Substitutions in a nanobody against UPF0235 protein HY30_17470

The target was UPF0235 protein HY30_17470 from Alphaproteobacteria: MHRLTVRVQPNASADRIEGPETDAAGRTYLKVRVRAVPEDGKANAAVEKLLAKHLGLPKSAVRVVTGGKNRLKGLDIDGPPDLAAVLAGMMRE

The starting nanobody, numbered sequentially along its chain, was: QLQLVESGGGLVQAGGSMRLSCAASRNIIAYAVGWHRQAPGKQRELVAKIVFLGTDYADSVKGRFTISRDNTKNTVYLQMNSLKVEDTAVYYCAATRIVSEKTYWGQGTQVTVSS

Predicted structure:
């Protein structure tokens, strides 16, 4: 089980994974834009679908597990151990 | 910048096999990599794509072509079996970053299948 923190911008013009950022508190996350409205169910589903597509995983492998109403969300990603290298590569951007 | 260099193309008889390689100038673990081809007088088409665990193929090559990657060598391969004259094309490697989706292209390698 892998963890990834994302900051979600709903109501965007496109579904897109953007670069990593570190906030003032030292938390590092990926920026993610989705067209979906900010209602937690719709934006969360769009984020899950977008990440699964870009990682070549089934949609059920990616779940939003924390964050609720917040734009900063925690994801669980079910994948083999070497998925960690892919995620680390994405964060080096 | 990411540079991609294709190799392995050439002349092969129909029914034969050929393996193309795409060597990247740096680590491509966080890239989706695809092979595209362009036959004379036709538009460039996606042939095969690989991302972490996902592969996808054009219908015309399913069962005959296999895409694979070796991340320790920063290289992606296209194994082409049961080649047909209609597979004749320039084959291009393309790598797209998962984050921000910028695409880099190689120069292409010619594959010619003779009957």
């Amino acid at each position: 089980m892998h963890r990834l923190t994302v900051r979600v911008q709903p109501n965007a013009s496109a579904d897109r994974i953007e670069g990593p950022e570190t906030d003032a508190a030292g938390r590092t996350y990926l920026k993610v834009r989705v067209r979906a409205v900010p209602e937690d169910g719709k934006a969360n589903a769009a984020v899950e679908k977008l990440l699964a597509k870009h990682l070549g995983l089934p949609k059920s492998a990616v779940r939003v597990v924390t964050g609720g109403k917040n734009r900063l969300k925690g994801l669980d990603i079910d994948g083999p151990p070497d998925l960690a290298a892919v995620l680390a590569g994405m964060m080096r951007e | 910048q990411l540079q991609l260099v294709e190799s392995g193309g050439g002349l092969v008889q129909a029914g034969g096999s050929m393996r193309l390689s795409c060597a990247a100038s740096r680590n491509i673990i966080a890239y989706a990599v695809g092979w595209h081809r362009q036959a004379p007088g036709k538009q460039r088409e996606l042939v095969a794509k690989i991302v972490f665990l996902g592969t996808d193929y054009a219908d015309s090559v399913k069962g005959r072509f296999t895409i694979s990657r070796d991340n320790t060598k920063n290289t992606v391969y296209l194994q082409m079996n049961s080649l047909k004259v209609e597979d004749t094309a320039v084959y291009y490697c393309a790598a797209t970053r998962i984050v921000s989706e910028k695409t880099y292209w190689g120069q292409g390698t010619q594959v010619t299948v003779s009957s």

Every structure and effect on binding here was a computed judgment from a structure prediction model, with nothing measured.

1. The first variant was R97N/V99R, in the nanobody's CDR3. Arg97 had formed a salt bridge with target Glu93, and Val99 had rested against target Ile17, Glu18, Gly19 and Met90. Computed binding went down sharply, and the starting design remained the incumbent, the best so far. No reliable binding pose emerged. Losing a charge pair could have been responsible, as could forcing a long, charged side chain into a site that suited valine.

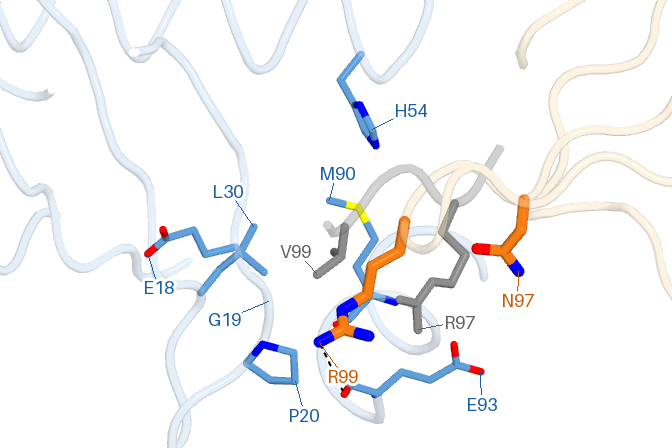
R97N/V99R near target Glu18, Gly19, Met90 and Glu93, with old side chains gray, new ones orange and target residues blue. Throughout, dashed lines are the polar contacts of just the one model drawn; the text goes by what most predictions agree on, which may be fewer bonds.

2. In V51L/I98V, one hydrophobic side chain grew and another shrank. Val51, in CDR2, had touched target Leu55, while Ile98, in CDR3, had lain against target His54 and Met90. The pair was predicted to be very harmful. The nanobody could no longer be placed with confidence, which suggested that shape mattered as well as hydrophobicity at one or both positions.

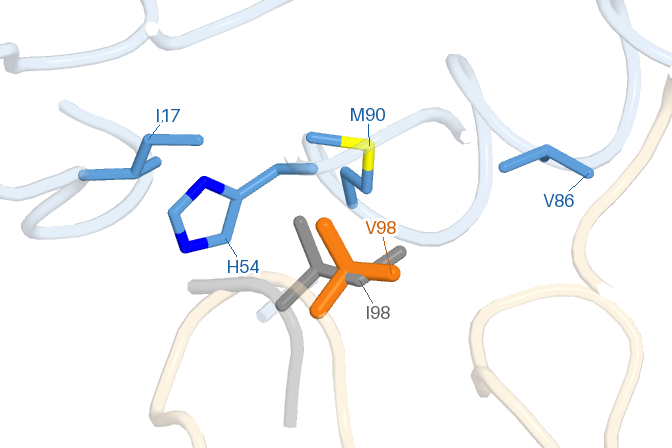
I98V among target Ile17, His54, Val86 and Met90.

3. Next came A32Q/L53R. Ala32, in CDR1, had made no consistent contact, and Leu53, in CDR2, had leaned on target Pro80. This variant was predicted to be beneficial and became the incumbent. Arg53 kept the Pro80 contact and added a salt bridge to target Asp82, while Gln32 found no steady partner. Arginine can pack with its carbon stem and pair its tip with an acid, making it the likelier contributor, although neither substitution was tried alone.

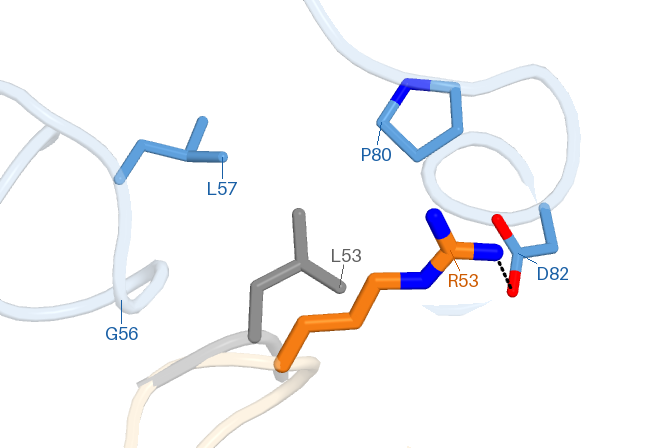
L53R beside target Pro80 and Asp82.

4. V51A/G54L redistributed bulk within CDR2, where Val51 had met target Leu55 and Gly54 had only grazed target Gly56. The predicted effect was neutral, and the incumbent stayed. Leu54 now rested on Gly56, but Ala51 merely brushed target His54, Leu55 and Gly56. Packing gained in one place may have offset packing lost in the other.

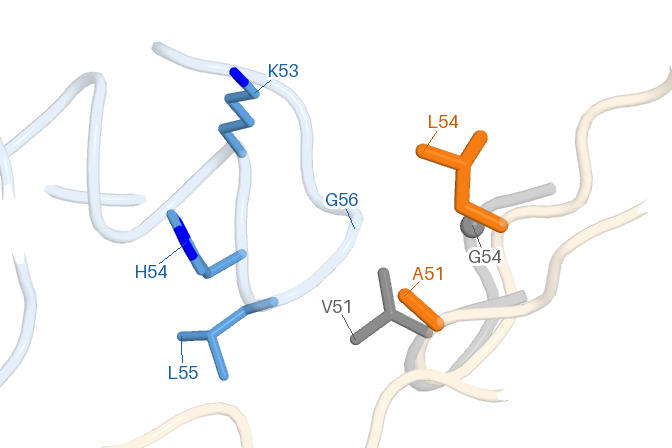
V51A/G54L alongside target His54, Leu55 and Gly56.

5. I29E/E101M added a charge to CDR1 and removed one from CDR3. Ile29 had covered Ala85 and Val86 on a target helix, and Glu101 had hydrogen-bonded to target His54. Computed binding went down. Glu29 hardly reached the helix, Met101 touched His54 without the hydrogen bond, and the backbone bond between nanobody Ser100 and target Ile17 disappeared. A carboxylate was probably a poor match for that nonpolar helical patch, though the CDR3 losses could also have mattered.

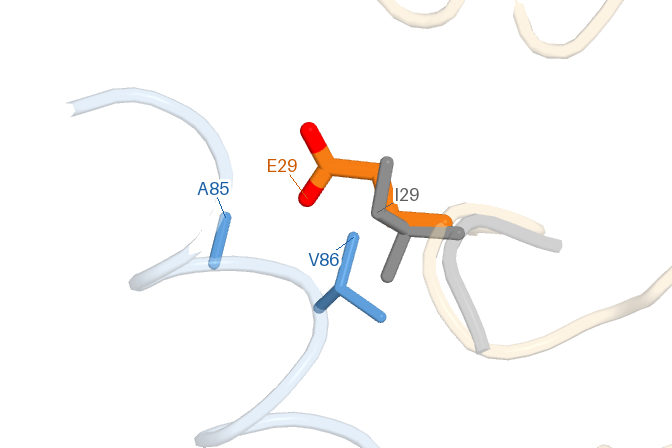
I29E next to target Ala85 and Val86.

6. R53L/R97Y replaced two arginines. Arg53 had contacted target Pro80 and paired with Asp82, while Arg97 had paired with target Glu93. The combination was predicted to be strongly deleterious, and it yielded no trustworthy pose. Neither new residue could form a salt bridge. Since the starting design had docked with Leu53, suspicion fell on the change at 97, or on losing both positive charges together.

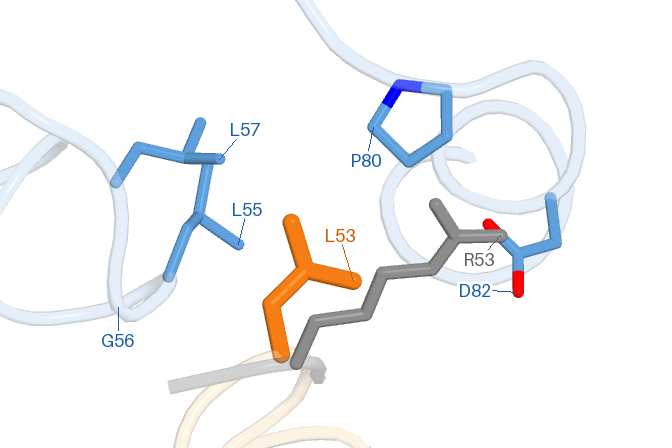
R53L with target Leu57, Pro80 and Asp82.

7. V51A/F52M altered neighbors in CDR2. Val51 had touched target Leu55, and Phe52 had nestled among target Leu57, Pro80, Asp82, Leu83 and Val86. Computed binding fell steeply, leaving no dependable complex to inspect. Ala51 had been tolerated in variant 4, albeit alongside Leu54, so a plausible inference was that flexible methionine could not replace a broad, rigid ring in this largely hydrophobic site.

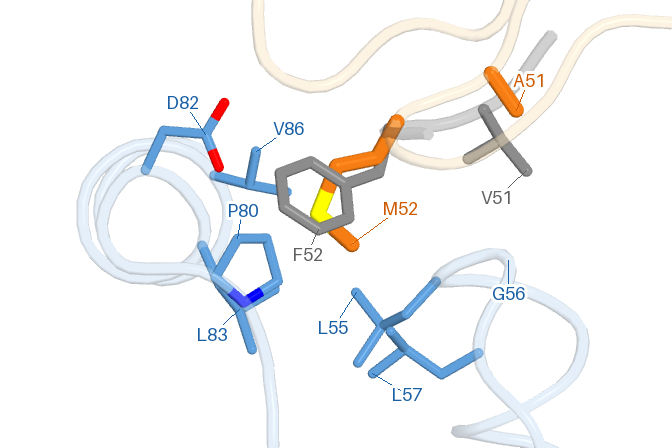
V51A/F52M amid target Leu55, Leu57, Pro80, Leu83 and Val86.

8. V51H/V99L enlarged two valines. In the incumbent, Val51 sat against target Leu55, and Val99 against target Glu18, Gly19, Met90 and Glu93. These substitutions were predicted to be highly harmful. The pose became uncertain, so no new contacts could explain the result. Crowding at either site, or a polar histidine facing Leu55, was a possible cause.

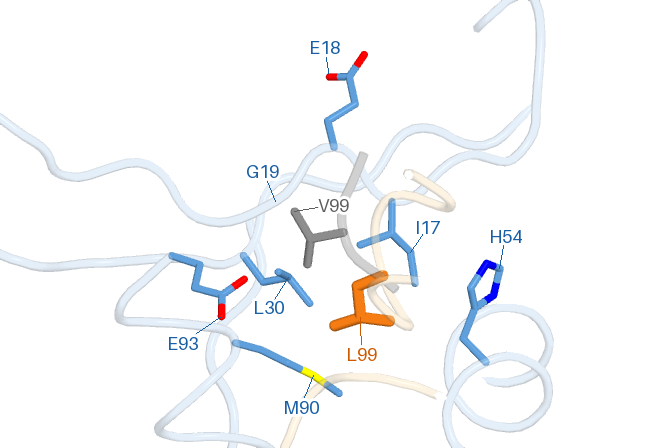
V99L near target Glu18, Gly19, Met90 and Glu93.

9. V33L/G54K changed Val33 in CDR1, which had no regular contact with the target, and Gly54, which had just skimmed target Gly56. Computed binding went up substantially, giving a new incumbent. Lys54 settled against Gly56, while Leu33 made no steady contact. Elsewhere, nanobody Gln32 gained a hydrogen bond to the backbone of target His54, Val51 reached target Gly56, and Glu101 packed against His54 as Ile98 let go of it. The nanobody seemed to have seated itself differently, perhaps through lysine's reach, an indirect effect of Leu33, or both.

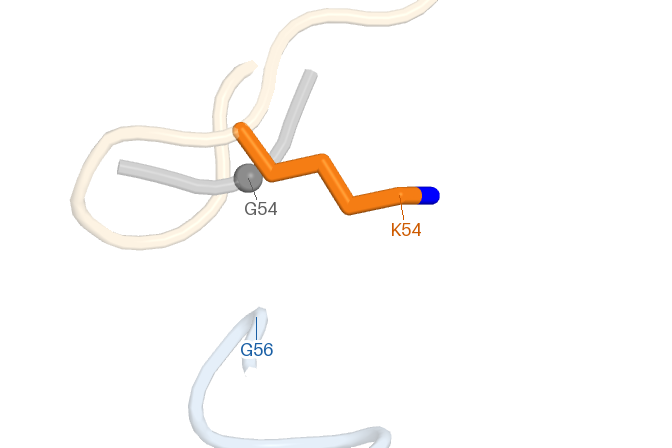
G54K beside target Gly56.

10. S100G/E101G removed two CDR3 side chains. Ser100 had shared a backbone-to-backbone hydrogen bond with Ile17 on a target strand, and Glu101 had both touched and hydrogen-bonded to target His54. The change was predicted to be helpful and was carried forward. Gly100 kept the strand bond, which needed no side chain, while Gly101 had no lasting contact. The contacts did not explain the gain, though glycine may have let the loop adopt a less strained shape.

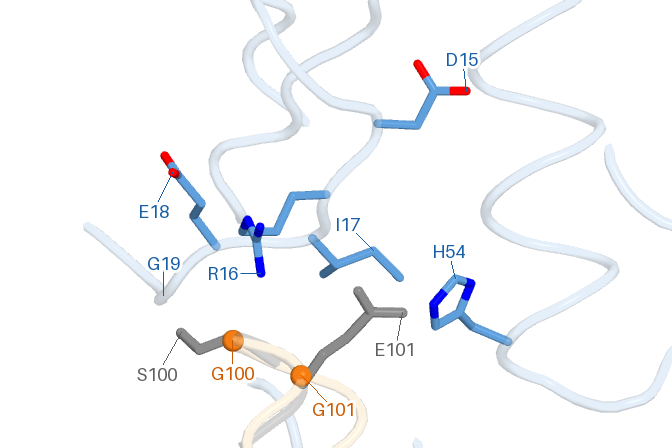
S100G/E101G near target Arg16, Ile17 and His54.

11. In K54G/G100A, the residues replaced were Lys54, which had rested on target Gly56, and Gly100, which had bonded to the backbone of target Ile17. The variant was predicted to be markedly deleterious. Gly54 scarcely reached Gly56, although Ala100 preserved the strand bond and nanobody Val99 picked up target Gly19. Together with variant 9, this suggested that Lys54 was useful, but a cost from alanine could not be excluded.

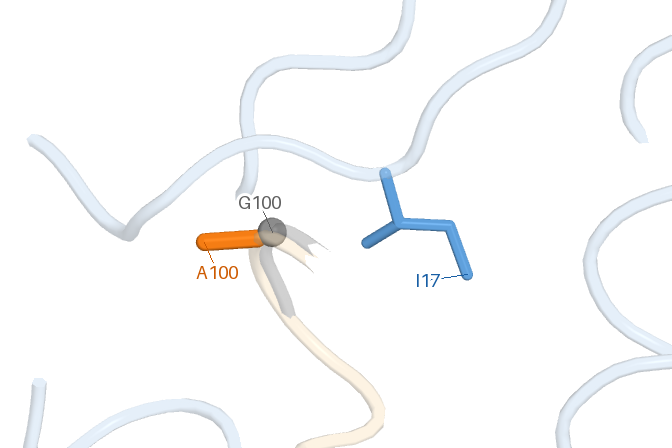
G100A next to target Ile17.

12. Y31H/I98Y exchanged Tyr31, a CDR1 residue without a steady partner, and Ile98, which had lain against target Met90. Computed binding dropped a long way. His31 remained unengaged, while Tyr98 touched target His54, Val86 and Met90 and hydrogen-bonded to the His54 backbone. However, nanobody Gln32 lost its own bond to that backbone, and Val51 lost target Leu55. The large ring apparently made its contacts at the expense of the surrounding fit.

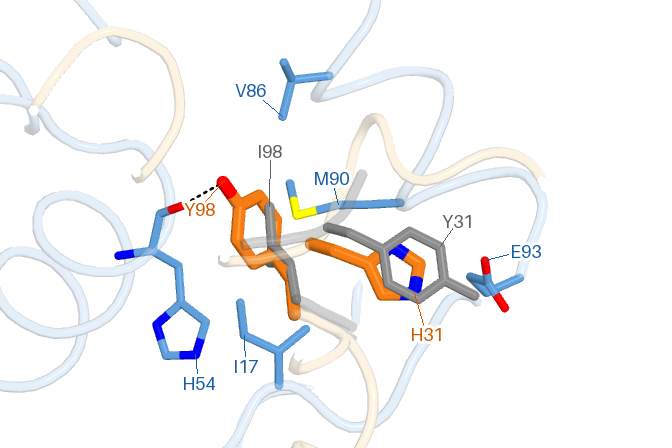
Y31H/I98Y with target His54, Val86, Met90 and Glu93.

13. F52Y/I98P added a hydroxyl to the ring lying among target Leu57, Pro80, Asp82, Leu83 and Val86, and replaced the isoleucine touching target Met90. Together they were predicted to be severely harmful. Tyr52 retained the ring's contacts and hydrogen-bonded to Asp82 and the Leu83 backbone. Pro98 met target Glu93 instead of Met90, nanobody Val99 left Met90 for target Gly19 and Glu93, and Gln32 lost its bond to target His54. Proline may have distorted CDR3, though burying the new hydroxyl could also have carried a cost.

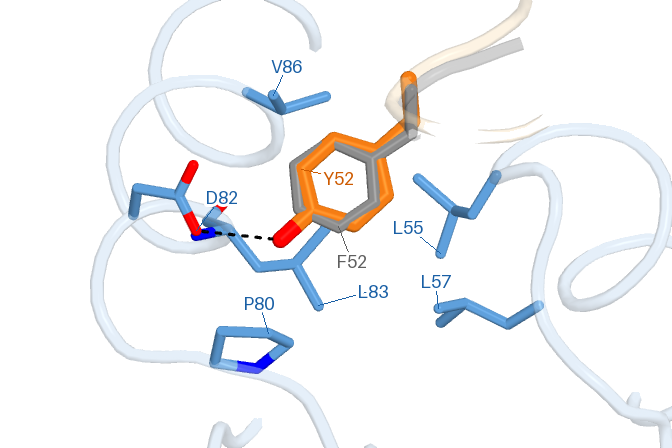
F52Y among target Leu57, Pro80, Asp82, Leu83 and Val86.

14. F52T/R53G shortened both Phe52, with its broad footprint around target Leu57, Leu83 and Val86, and Arg53, the partner of target Pro80 and Asp82. Relative to the incumbent, computed binding went down. Thr52 touched Pro80 and hydrogen-bonded to the backbone of target Leu55, while Gly53 held on to nothing consistently. The new polar bond presumably could not repay the lost aromatic packing and salt bridge.

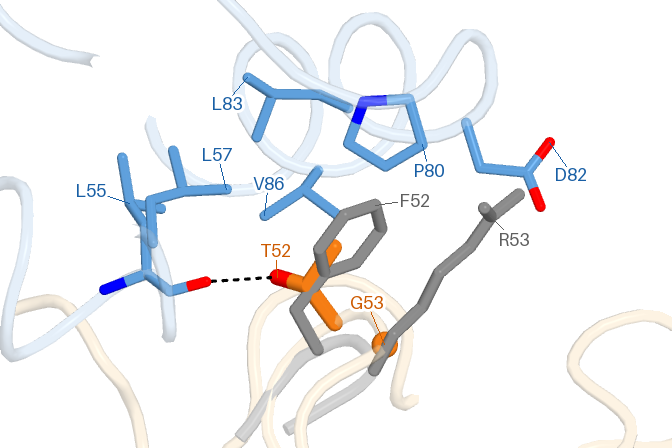
F52T/R53G near target Leu55, Pro80 and Asp82.

15. Y31D/V51I involved Tyr31, which still lacked a consistent contact, and Val51, which had lain against target Leu55 and Gly56. The pair was predicted to be harmless but offered no advantage, so it was not kept. Asp31 did not engage the target, and Ile51 reproduced valine's contacts. Isoleucine branches near the backbone as valine does, which may have preserved the fit.

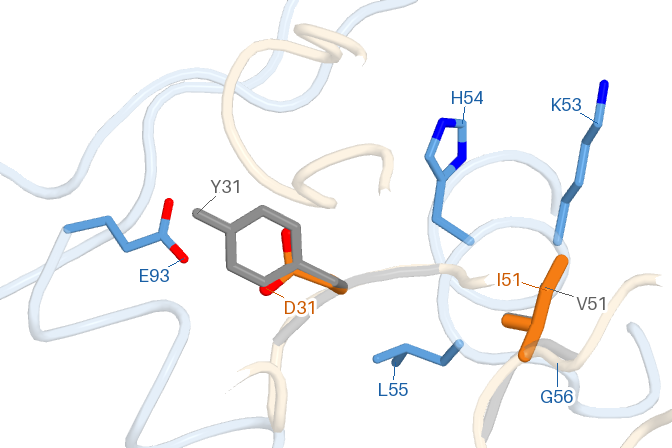
Y31D/V51I with target His54, Leu55, Gly56 and Glu93.

16. G100N/G101E gave side chains to Gly100, the backbone partner of target Ile17, and Gly101, which had no stable contact. Computed binding was essentially unchanged, and the incumbent stood. Asn100 kept the strand bond, Glu101 restored the hydrogen bond to target His54, and nanobody Ile98 and Val99 regained target His54 and Gly19, respectively. These extra contacts may have been worth little, or been balanced by a loss of loop freedom.

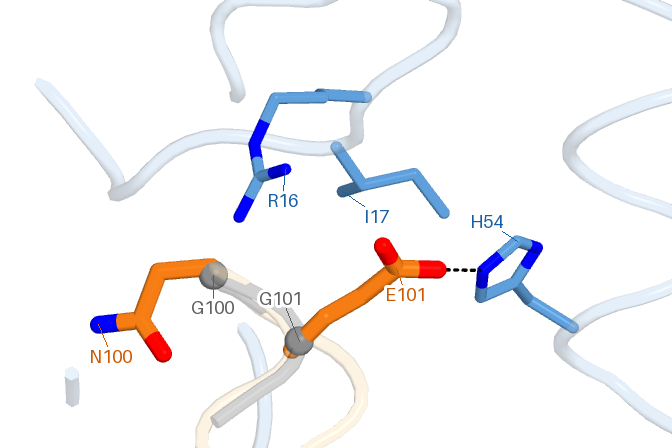
G100N/G101E beside target Arg16, Ile17 and His54.

The best design overall was variant 10, which carried A32Q/V33L/L53R/G54K/S100G/E101G. Its interface was modelled with confidence, and its predicted binding was far better than that of the starting design. Its sequence was: QLQLVESGGGLVQAGGSMRLSCAASRNIIAYQLGWHRQAPGKQRELVAKIVFRKTDYADSVKGRFTISRDNTKNTVYLQMNSLKVEDTAVYYCAATRIVGGKTYWGQGTQVTVSS

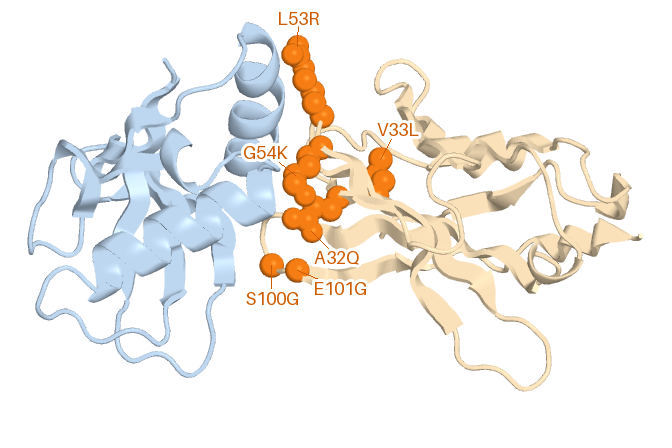
The whole final complex, with the target pale blue, the nanobody pale orange and side chains that differ from the start as orange spheres.

Taken together, the predictions favored a closely fitted hydrophobic center with positively charged side chains beside it, although paired substitutions left each position's share an inference. In CDR2, they favored phenylalanine at 52 among target Leu57, Pro80, Leu83 and Val86, valine or isoleucine at 51 against target Leu55, arginine at 53 paired with target Asp82, and lysine at 54 over target Gly56. In CDR1, the preferred design kept nonpolar Ile29 and Ala30 along the target helix from Ala85 to Met90, with Gln32 bonded to the backbone of target His54 and Leu33 next to it.

In CDR3, the predictions favored Arg97 near target Glu93, although the final model showed packing there without a salt bridge, and compact, branched Ile98 and Val99 on target Met90. Position 100 bonded to target Ile17 through its backbone whichever side chain it carried, and glycines at 100 and 101 sufficed. The changes to avoid were those seen in the disfavored variants: an acid at 29, removal of the ring at 52, loss of the positive residues at 53, 54 or 97, and reshaping at 98 or 99. Extra hydrogen bonds did not raise computed binding when the surrounding fit was disturbed.